Fitting an antibody to a mannose PTS protein

How does an antibody grip a surface where greasy side chains, exposed backbone and charged groups lie side by side? Covering the first can be rewarding, but burying the others without suitable partners carries a cost. That is the problem at this site on the mannose-specific IIAB component of the PTS system from Ligilactobacillus salivarius.

The target sequence, which may be a single domain of the protein: MFGILVATHGNFAEGIKDSVDMILGEQSQFETMGLKRGQLAEDFGNVIHEKAEELLDKSENKELFILTDLFSATPYNQSVLVAHKLLENKEAKSIKIVTGVNLPLLIEVINGRMLGKDFEDIKNDTISAGENGIIEFFDMLKSKGINR

The starting binder, an antibody Fv: VH: DVQLQESGPSLVKPSQTLSLTCSVTGDSVSRGLSSWIRKFPGNRLEYMGYVDVLGKISYNPSLKSRISITRDTSKNQYYLDLNSVTTEDTATYYCANRGFKYWGQGTLVTVSA VL: DIVLTQSPATLSVTPGNSVSLSCRASQSVRKYLHWYQQKSHESPRLLIKYASELESGIPSRFRGRGRGTRFRLSINSVETEDFGMYFCQQVYNGHFTFGGGTKLEIK

Co-folded model of the target and the binder:
């Protein structure tokens, strides 16, 4: 199975893991980390690198799915740098990096892994699940003709 | 702890719709995969379909023209409808939750004129 | 469909001896293979998931191994409670199929 790493600001990664544990139960090959106040970007990147290597050691196909919060922020930027190193030195065969993690998005990653979906195909399904899981109630009523 | 119970008719006539209910206690029907599996005479197991935690459905391709799986989270139940049954649909029907971790006891459904 | 072929169809063993059951897939399922035990008049019981992961509450005498197209379930020192049917199931890429089963019976 591919590894899953959630890297965010603060306690968000641990909080979304708690929600996954509540809904789906505890998941193997699933790590979280949060950037702490005052933590240097390079120190955070070193922790990402260490956890990514542990997940890849357990992944037979050397596949890793990284999820982050804000695009272009420290968790994302450090994940990109780590991904480049791991791909260049061939510790990883394939890495996906998806920003804007939410619970529907993360659930789709975990479900795709559980259902044996192809790793290269999962990315588009997860992005769609994340987007489709965001609904404004009254806009939904207009689009459905108030049938729900 | 977690219990699953199938319910529905034990005898169905050919060409009718087979309708079964899985009642779940001790867990939420919205957690993990909620599946239907059947066992034919002769011990052959067949996966029928599932509904996942996001409400996405998948069916066995051999059944997809005749099968419907739905759920009602307020009743903590999910359902199987199999249309246009024949005597070859005679089997023991199981519901399973959290993927294939928890199984109901099974219910024998006979299709006969 | 991915066809799973289990062998032997029947395996007779004296309690205390060890056995190994085979499951062969018609194409690679990577490690997406589960093993079940089913005793008479009972529901299937999950033993091994993803080829080698022992399910919680299952005795350590059960061991799964394999990948791709070839898988084995081993039972070290068979106990009288272990007799029954054993099924493999592939859970690769959405459509899940079962093997025909191996009957484990007392010699």
């Amino acid at each position: 199975m591919f590894g899953i790493l959630v890297a965010t600001h603060g306690n968000f990664a641990e909080g979304i893991k708690d929600s996954v544990d509540m809904i789906l139960g505890e998941q193997s090959q699933f790590e979280t980390m949060g950037l702490k106040r005052g933590q240097l970007a390079e120190d955070f990147g070193n922790v990402i690198h260490e956890k990514a290597e542990e997940l890849l050691d357990k992944s037979e196909n050397k596949e890793l799915f990284i999820l982050t919060d804000l695009f272009s922020a420290t968790p994302y930027n450090q994940s990109v740098l780590v991904a480049h190193k791991l791909l260049e030195n061939k510790e990883a065969k394939s890495i996906k990096i998806v920003t804007g993690v939410n619970l529907p998005l993360l659930i789709e990653v975990i479900n795709g892994r559980m259902l044996g979906k192809d790793f290269e195909d999962i990315k588009n399904d997860t992005i769609s699940a994340g987007e489709n899981g965001i609904i404004e109630f009254f806009d939904m009523l207009k689009s459905k003709g108030i049938n729900r | 702890d977690v219990q699953l119970q199938e319910s529905g008719p034990s005898l169905v006539k050919p060409s009718q719709t087979l309708s079964l209910t899985c009642s779940v206690t001790g867990d939420s029907v919205s957690r993990g995969l909620s599946s239907w599996i059947r066992k034919f005479p002769g011990n052959r197991l067949e996966y029928m379909g599932y509904v996942d935690v996001l409400g996405k459905i998948s069916y066995n391709p051999s059944l997809k023209s005749r099968i419907s799986i739905t759920r009602d989270t307020s009743k903590n139940q999910y359902y199987l409808d199999l249309n246009s049954v024949t005597t070859e649909d005679t089997a023991t029907y199981y519901c399973a939750n959290r993927g294939f971790k928890y199984w109901g006891q099974g219910t024998l459904v006979t299709v006969s004129a | 469909d991915i066809v799973l072929t289990q062998s032997p169809a029947t395996l007779s063993v004296t309690p205390g001896n060890s056995v190994s059951l085979s499951c062969r897939a018609s194409q690679s399922v990577r490690k997406y293979l589960h093993w079940y035990q089913q005793k008479s008049h009972e529901s299937p019981r999950l033993l091994i998931k993803y080829a080698s992961e022992l399910e919680s509450g299952i005795p350590s005498r059960f061991r799964g191994r394999g990948r791709g197209t070839r898988f084995r379930l081993s039972i070290n020192s068979v106990e009288t409670e272990d007799f029954g049917m054993y099924f493999c199931q592939q859970v690769y890429n959405g459509h899940f199929t079962f093997g025909g089963g191996t009957k484990l019976e007392i010699k």

Every structure and outcome here comes from computation, and nothing has been measured. Numbering runs sequentially along each chain, without an antibody numbering scheme. Binder residues are marked heavy or light. Each mutant is made from, and compared with, the best design so far, called the reference.

1. What does heavy R31W do in CDR-H1? Prediction: The mutant is about as likely to bind, by the model, and the starting design remains the reference. Arginine hydrogen-bonds to the backbone of target M22 and rests against I23, whereas tryptophan lies against both. Heavy R98 picks up a bond to that backbone, while heavy V53 loses target L24. The gains and losses may simply cancel.

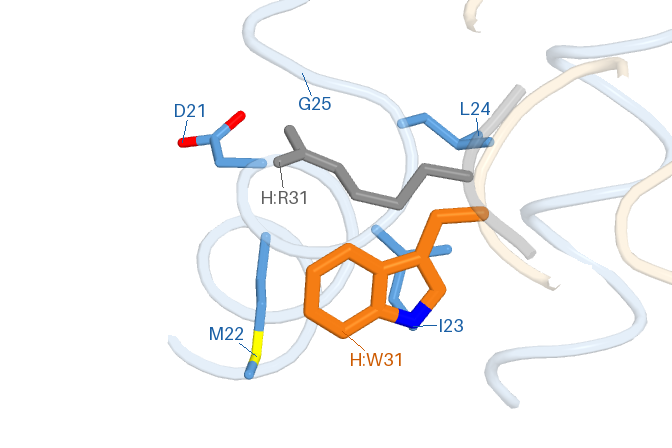
Heavy R31W beside target M22, I23 and L24, with the old side chain in gray, the new one in orange and target residues in blue. In every panel, a dashed line is a polar contact in that particular model; the text follows the consensus of the predictions, so the two can differ.

2. How does light Y50F fare in CDR-L2? Prediction: It is a far poorer predicted binder and is dropped. The tyrosine touches target M1 and hydrogen-bonds to the backbone of M114. With phenylalanine, the antibody cannot be placed reliably on the target. Only a hydroxyl has gone, so that group presumably helps seat this design, although how it does so is uncertain.

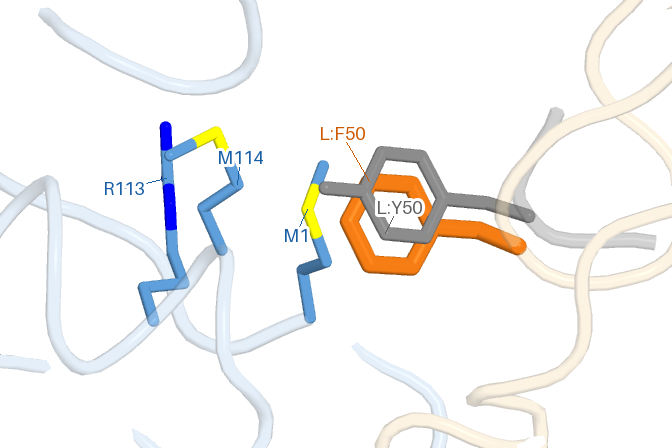
Light Y50F with target M1, R113 and M114.

3. What follows from light F96I in CDR-L3? Prediction: The replacement is computed to be favorable, and this mutant becomes the reference. Isoleucine only grazes target L115, which the phenylalanine leaned on, but light V91 now meets that leucine. The smaller side chain may let it settle differently. The gain comes even though heavy V53 loses target L24 and light Y50 loses its bond to target M114, so that bond appears dispensable here.

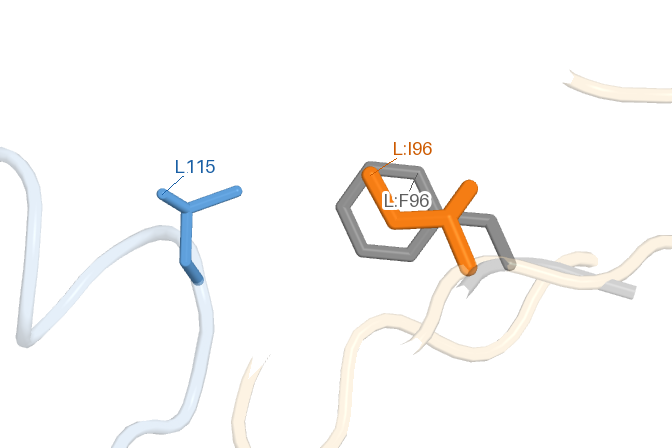
Light F96I next to target L115.

4. What is the effect of light Y32W in CDR-L1? Prediction: It is predicted to boost binding and is carried forward. In the reference, tyrosine lies against target G116. Tryptophan keeps that contact, reaches target M1 and hydrogen-bonds to the backbone of R113 and M114. Glycine leaves the main chain open to a flat ring, and an aromatic group that also covers the methionine plausibly suits this spot.

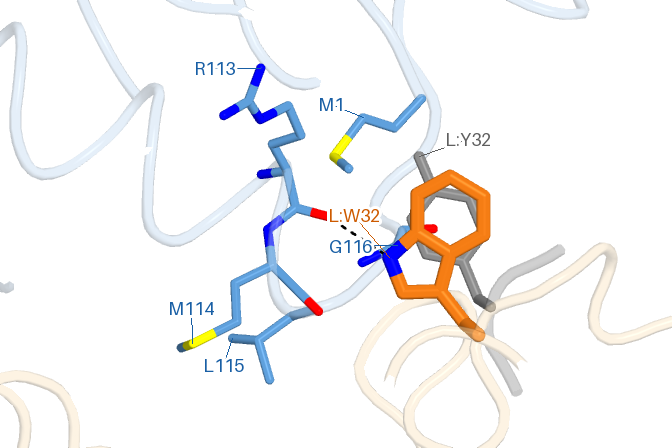
Light Y32W among target M1, R113, M114 and G116.

5. Does light N93S in CDR-L3 make a difference? Prediction: It is computed to be roughly neutral, so the reference keeps asparagine. Both residues hydrogen-bond to target L115 and G116, backbone to backbone. These bonds use no side-chain atoms, which probably explains why serine serves equally well.

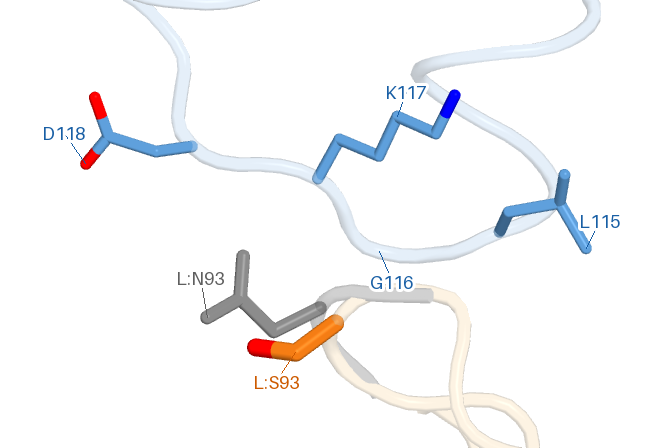
Light N93S alongside target L115, G116, K117 and D118.

6. What happens when heavy R31W/K56R joins light K31V/W32F, across CDR-H1, CDR-H2 and CDR-L1? Prediction: This mutant is a better predicted binder, and all four replacements enter the reference. Heavy W31 trades arginine's backbone bonds for nonpolar contact with target M22 and I23, while heavy R98 bonds to the M22 backbone and touches L24. Heavy R56 keeps the salt bridge to target E108 without lysine's close approach to the positive K117. Light V31 meets target M1 and E60, where lysine had no steady partner. Light F32 still covers target M1 and G116 but gives up tryptophan's hydrogen bonds, and the salt bridge to target E60 passes from light R67 to light R30. Better nonpolar fit and less repulsion may both contribute, but no single replacement can take the credit.

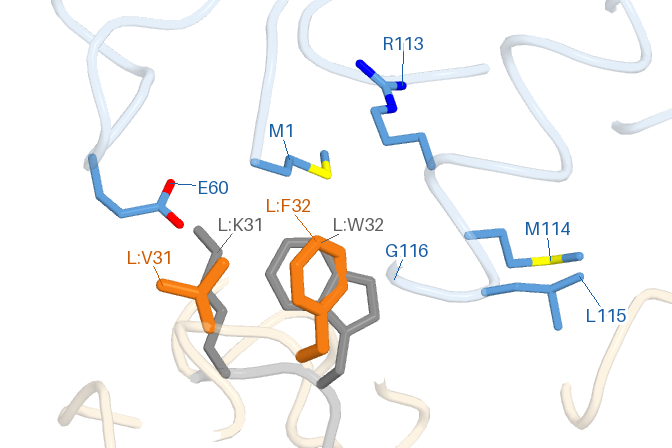
Light K31V/W32F with target M1, E60 and the stretch from R113 to G116.

7. What comes of light R30E in CDR-L1? Prediction: The mutant is less likely to bind, by the model, so arginine stays. That arginine forms salt bridges with target E60 and E63 and rests against N61. Glutamate makes only a hydrogen bond to N61, and light V31 loses target M1 and E60, although light R67 regains its bridge to E60. Putting a negative charge beside two acidic residues is the likely problem.

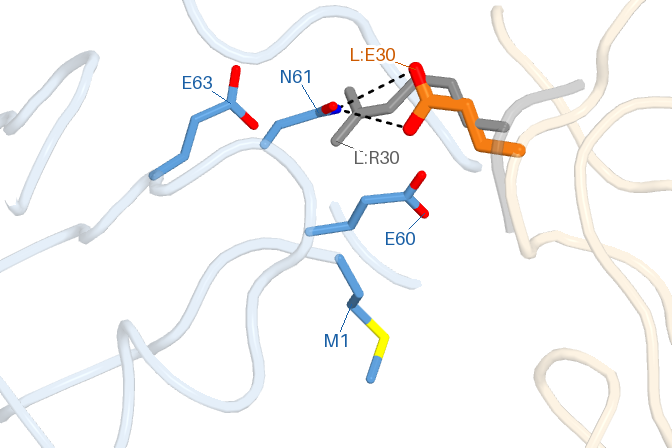
Light R30E near target E60, N61 and E63.

8. How do heavy G32F/L33F in CDR-H1 and light V31Q/Y92N in CDR-L1 and CDR-L3 fare together? Prediction: The combination is computed to be unfavorable and is set aside. Heavy F32 reaches target L24, N111 and M114, where glycine made little contact, and heavy F33 keeps leucine's partners, target M114 and L115. However, heavy W31 comes off target M22 and I23. Light Q31 loses target E60, and light R30 cedes its bridge with that residue to light R67. Light N92, like the tyrosine, makes only faint contact. New bonds from heavy R98 and light R30 to the target backbone do not compensate. Added bulk may displace CDR-H1, though the four effects cannot be separated.

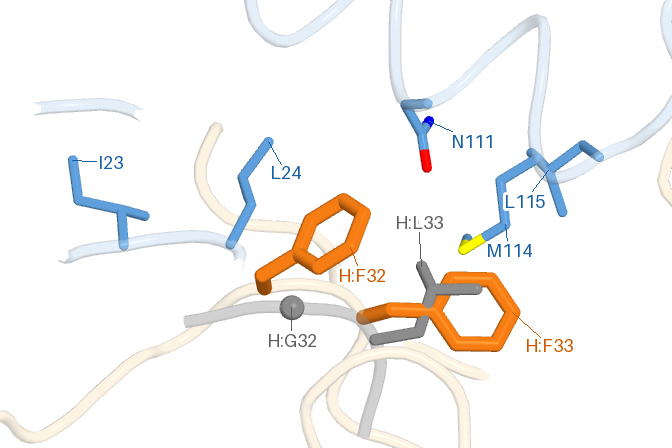
Heavy G32F/L33F with target I23, L24, N111, M114 and L115.

9. What about heavy D52T in CDR-H2 with light H95Q in CDR-L3? Prediction: By the model, this mutant is more likely to bind, and it takes over as the reference. The contacts do not explain why. Heavy position 52 only brushes target N111 before and after, light position 95 has no steady partner, and light R67 loses contact with target E60. Removing an aspartate that sat near target E108 in the starting design might ease repulsion, but neither replacement is tested alone.

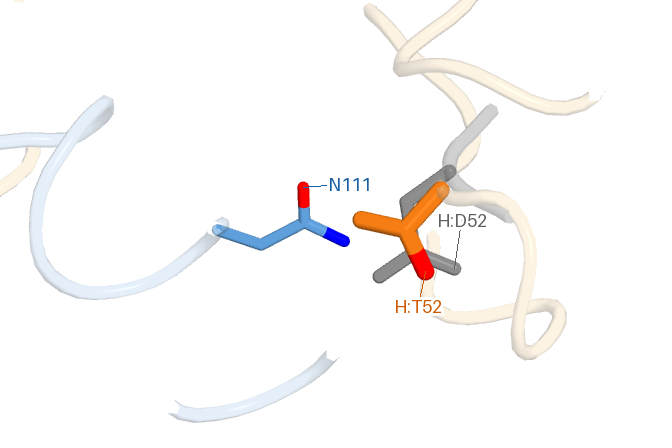
Heavy D52T beside target N111.

10. What does heavy S28P do in CDR-H1? Prediction: Proline is predicted to boost binding and is kept. Serine skims target M22, while proline makes no consistent contact with the target. Elsewhere, heavy V53 gains contact with target I23. Because proline restricts the backbone, it may favor a useful loop shape, an indirect effect that contacts alone cannot establish.

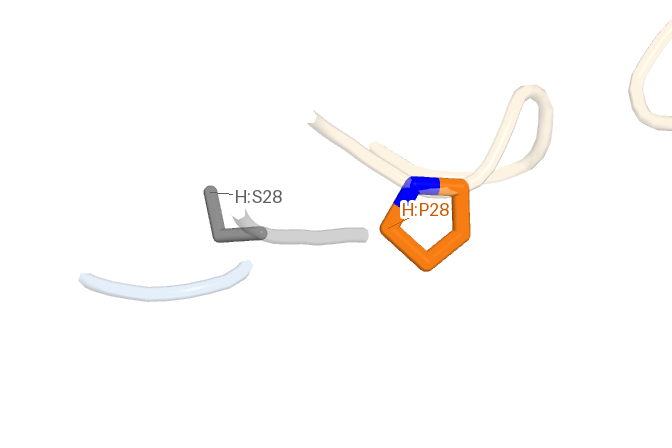
Heavy S28P, with the old binder laid onto the new pose and no target residue near enough to draw.

11. What results from heavy Y50D/L54H in CDR-H2 plus light R30K/Y92F in CDR-L1 and CDR-L3? Prediction: The mutant is much less likely to bind, by the model, and the reference stands. Heavy D50 loses tyrosine's contact with target L115, light K30 lacks arginine's bridges to target E60 and E63, and light F92 loosens from target G116. Heavy H54 keeps target P104 and adds a bond to its backbone and contact with I107, while light R67 bridges to target E60. Yet heavy G32 and V53 let go of target I23, and light V31 of target M1. Losses across several patches seem to outweigh the gains.

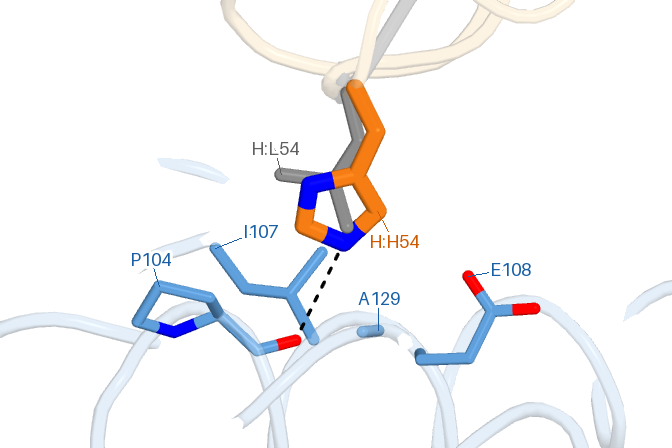
Heavy L54H among target P104, I107, E108 and A129.

12. How does light V31I/N93S fare, in CDR-L1 and CDR-L3? Prediction: It is a poorer predicted binder and is not retained. Isoleucine touches target M1 and E60 as valine does, and serine preserves the backbone bonds to target L115 and G116, so the contacts offer no explanation. Since light N93S is neutral in mutant 5, suspicion falls on the larger isoleucine, although that comparison uses an earlier reference.

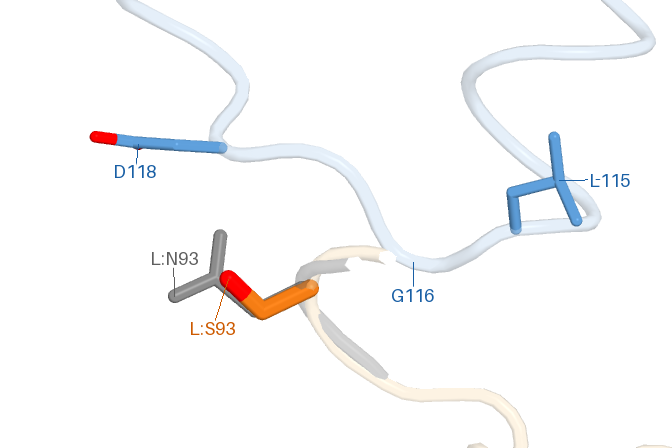
Light N93S with target L115, G116 and D118.

13. What happens with heavy L33R in CDR-H1 and light V31I/Y50A/V91A across the light CDRs? Prediction: The set is predicted to diminish binding sharply and is discarded. In the reference, heavy L33 lies against target M114 and L115, light V91 against L115, and light V31 and Y50 against target M1. The mutant yields no trustworthy arrangement to compare. Bringing charge to a greasy patch while trimming two contact residues to alanine could plausibly undo the fit, but blame cannot be assigned individually.

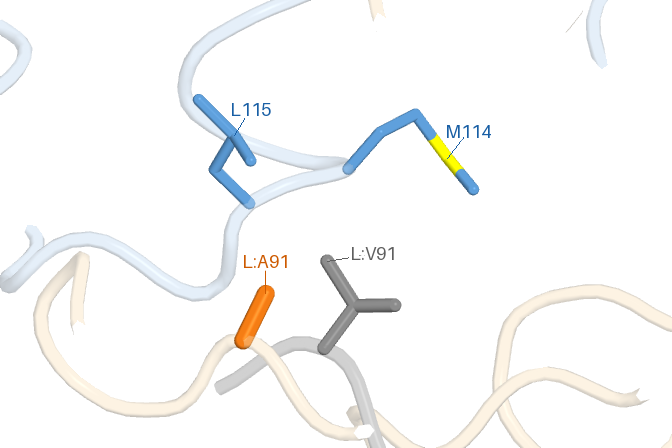
Light V91A beside target M114 and L115.

14. What is the effect of light F32L in CDR-L1? Prediction: The replacement is computed to be strongly unfavorable, and phenylalanine stays. Its ring spans target M1 and G116, whereas leucine reaches only G116. Light V31 also loses target M1, and light R30 its salt bridge to target E60. Being hydrophobic is apparently not enough here: a flat ring may both cover the surface and position its neighbors in the loop.

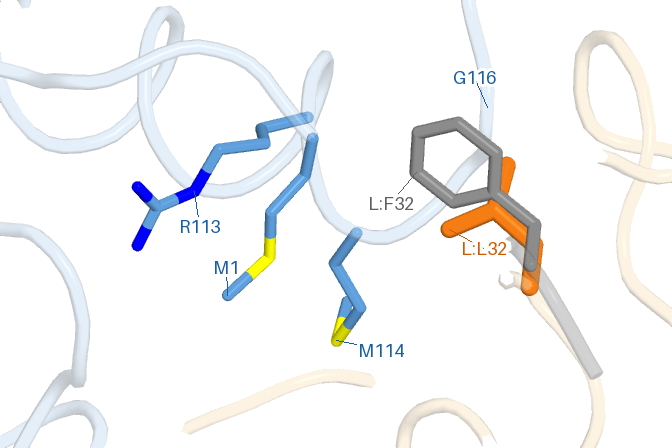
Light F32L with target M1, R113, M114 and G116.

15. What follows from heavy L54K in CDR-H2? Prediction: The result is a much poorer predicted binder, leaving the reference unchanged. Leucine sits against target P104, but lysine leaves it and only brushes E108 and A129, forming no salt bridge. Heavy G32 and V53 lose their hold on target I23, and light N93 loses its backbone bond to target L115. A charge at this nonpolar contact seems to disturb the seating of both chains.

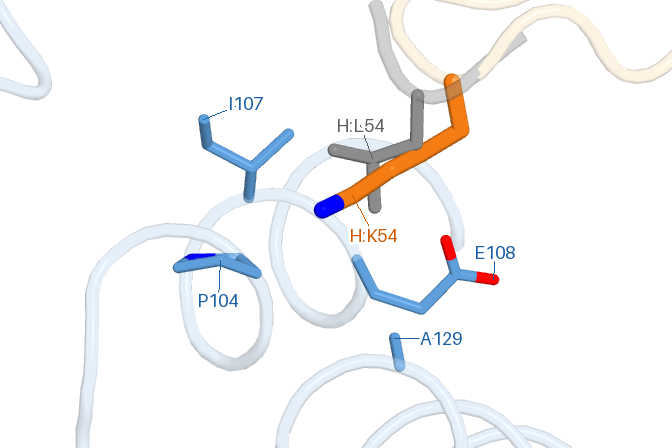
Heavy L54K near target P104, I107, E108 and A129.

16. How do heavy G32L/L54H and light F32Y/Y50L behave, in the first two CDRs of each chain? Prediction: Together they make the antibody far less likely to bind, by the model, and none is kept. In the reference, heavy G32 bonds to the backbone of target I23, heavy L54 touches target P104, and both light rings meet target M1. No dependable complex emerges for the mutant, so its contacts are unknown. Crowding at the glycine or loss of the light Y50 ring are possible causes, neither isolated.

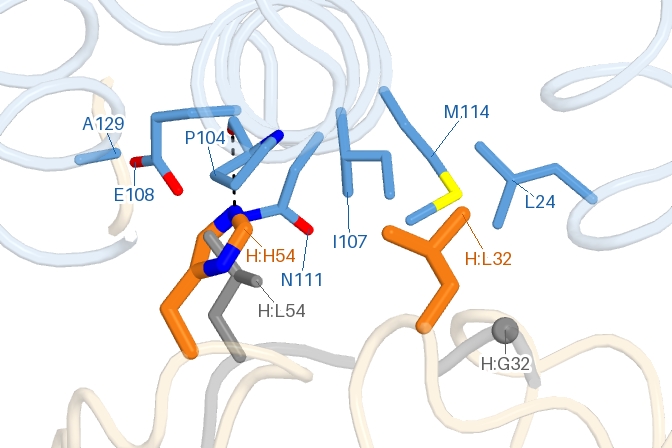
Heavy G32L/L54H with target L24, P104, I107, N111 and M114.

17. What does heavy W31Q do in CDR-H1? Prediction: Glutamine is predicted to diminish binding, so tryptophan remains. The ring covers target M22 and I23, while glutamine retains only I23. Losing M22 is a reasonable explanation, and it fits mutant 1, where arginine engages that residue through a backbone bond and does about as well as tryptophan.

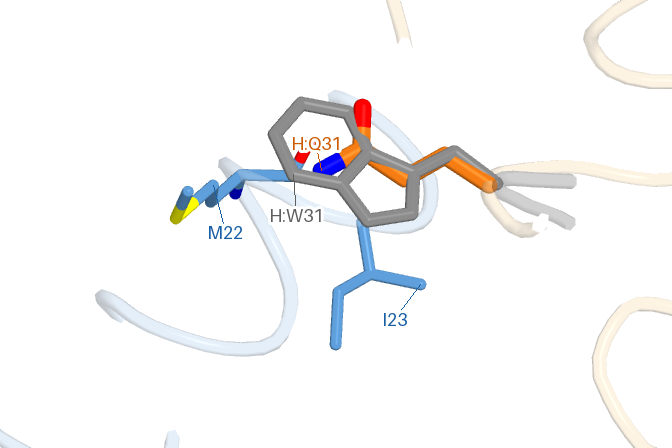
Heavy W31Q beside target M22 and I23.

The best design overall is mutant 10, which carries heavy S28P/R31W/D52T/K56R and light K31V/Y32F/H95Q/F96I. It is a far better predicted binder than the starting antibody, and its interface is modelled with confidence.

Its sequences: VH: DVQLQESGPSLVKPSQTLSLTCSVTGDPVSWGLSSWIRKFPGNRLEYMGYVTVLGRISYNPSLKSRISITRDTSKNQYYLDLNSVTTEDTATYYCANRGFKYWGQGTLVTVSA VL: DIVLTQSPATLSVTPGNSVSLSCRASQSVRVFLHWYQQKSHESPRLLIKYASELESGIPSRFRGRGRGTRFRLSINSVETEDFGMYFCQQVYNGQITFGGGTKLEIK

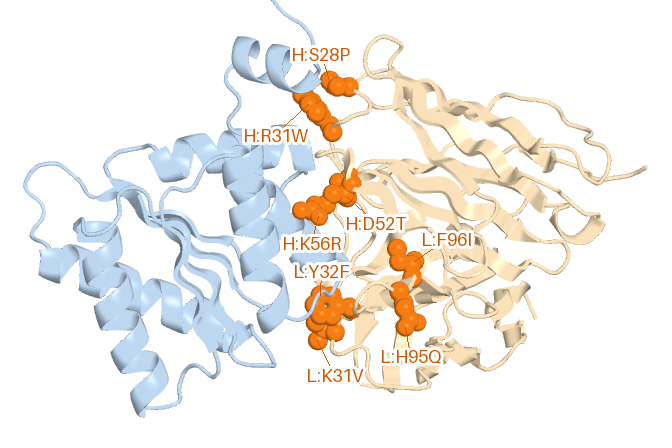
The whole final complex, with the target in pale blue, the binder in pale orange and side chains that differ from the start as orange spheres.

What does this target want from a binder? The predictions favor nonpolar cover for its helical patches: heavy W31 over target M22 and I23, heavy V53 against target I23 and I107, and heavy L54 on target P104. Target L115 is surrounded by heavy L33, heavy Y50 and light V91. Around target M1, they favor valine at light 31, tyrosine at light 50, and phenylalanine or tryptophan at light 32, where the ring also covers target G116.

For the acidic residues, they favor arginine, with light R30 facing target E60 and E63 and heavy R56 facing target E108. Exposed backbone finds partners too: heavy G32 and R98 along target M22 and I23, and the main chain of light N93 at target L115 and G116. Residues with little direct contact also matter, as heavy P28 and light I96 show.

The predictions argue against an acid at light 30, lysine at heavy 54, leucine at light 32, glutamine at heavy 31 and removal of the hydroxyl from light Y50. Bulk at heavy 32 and charge at heavy 33 or 50 also look risky, though that evidence comes only from mutants with several replacements.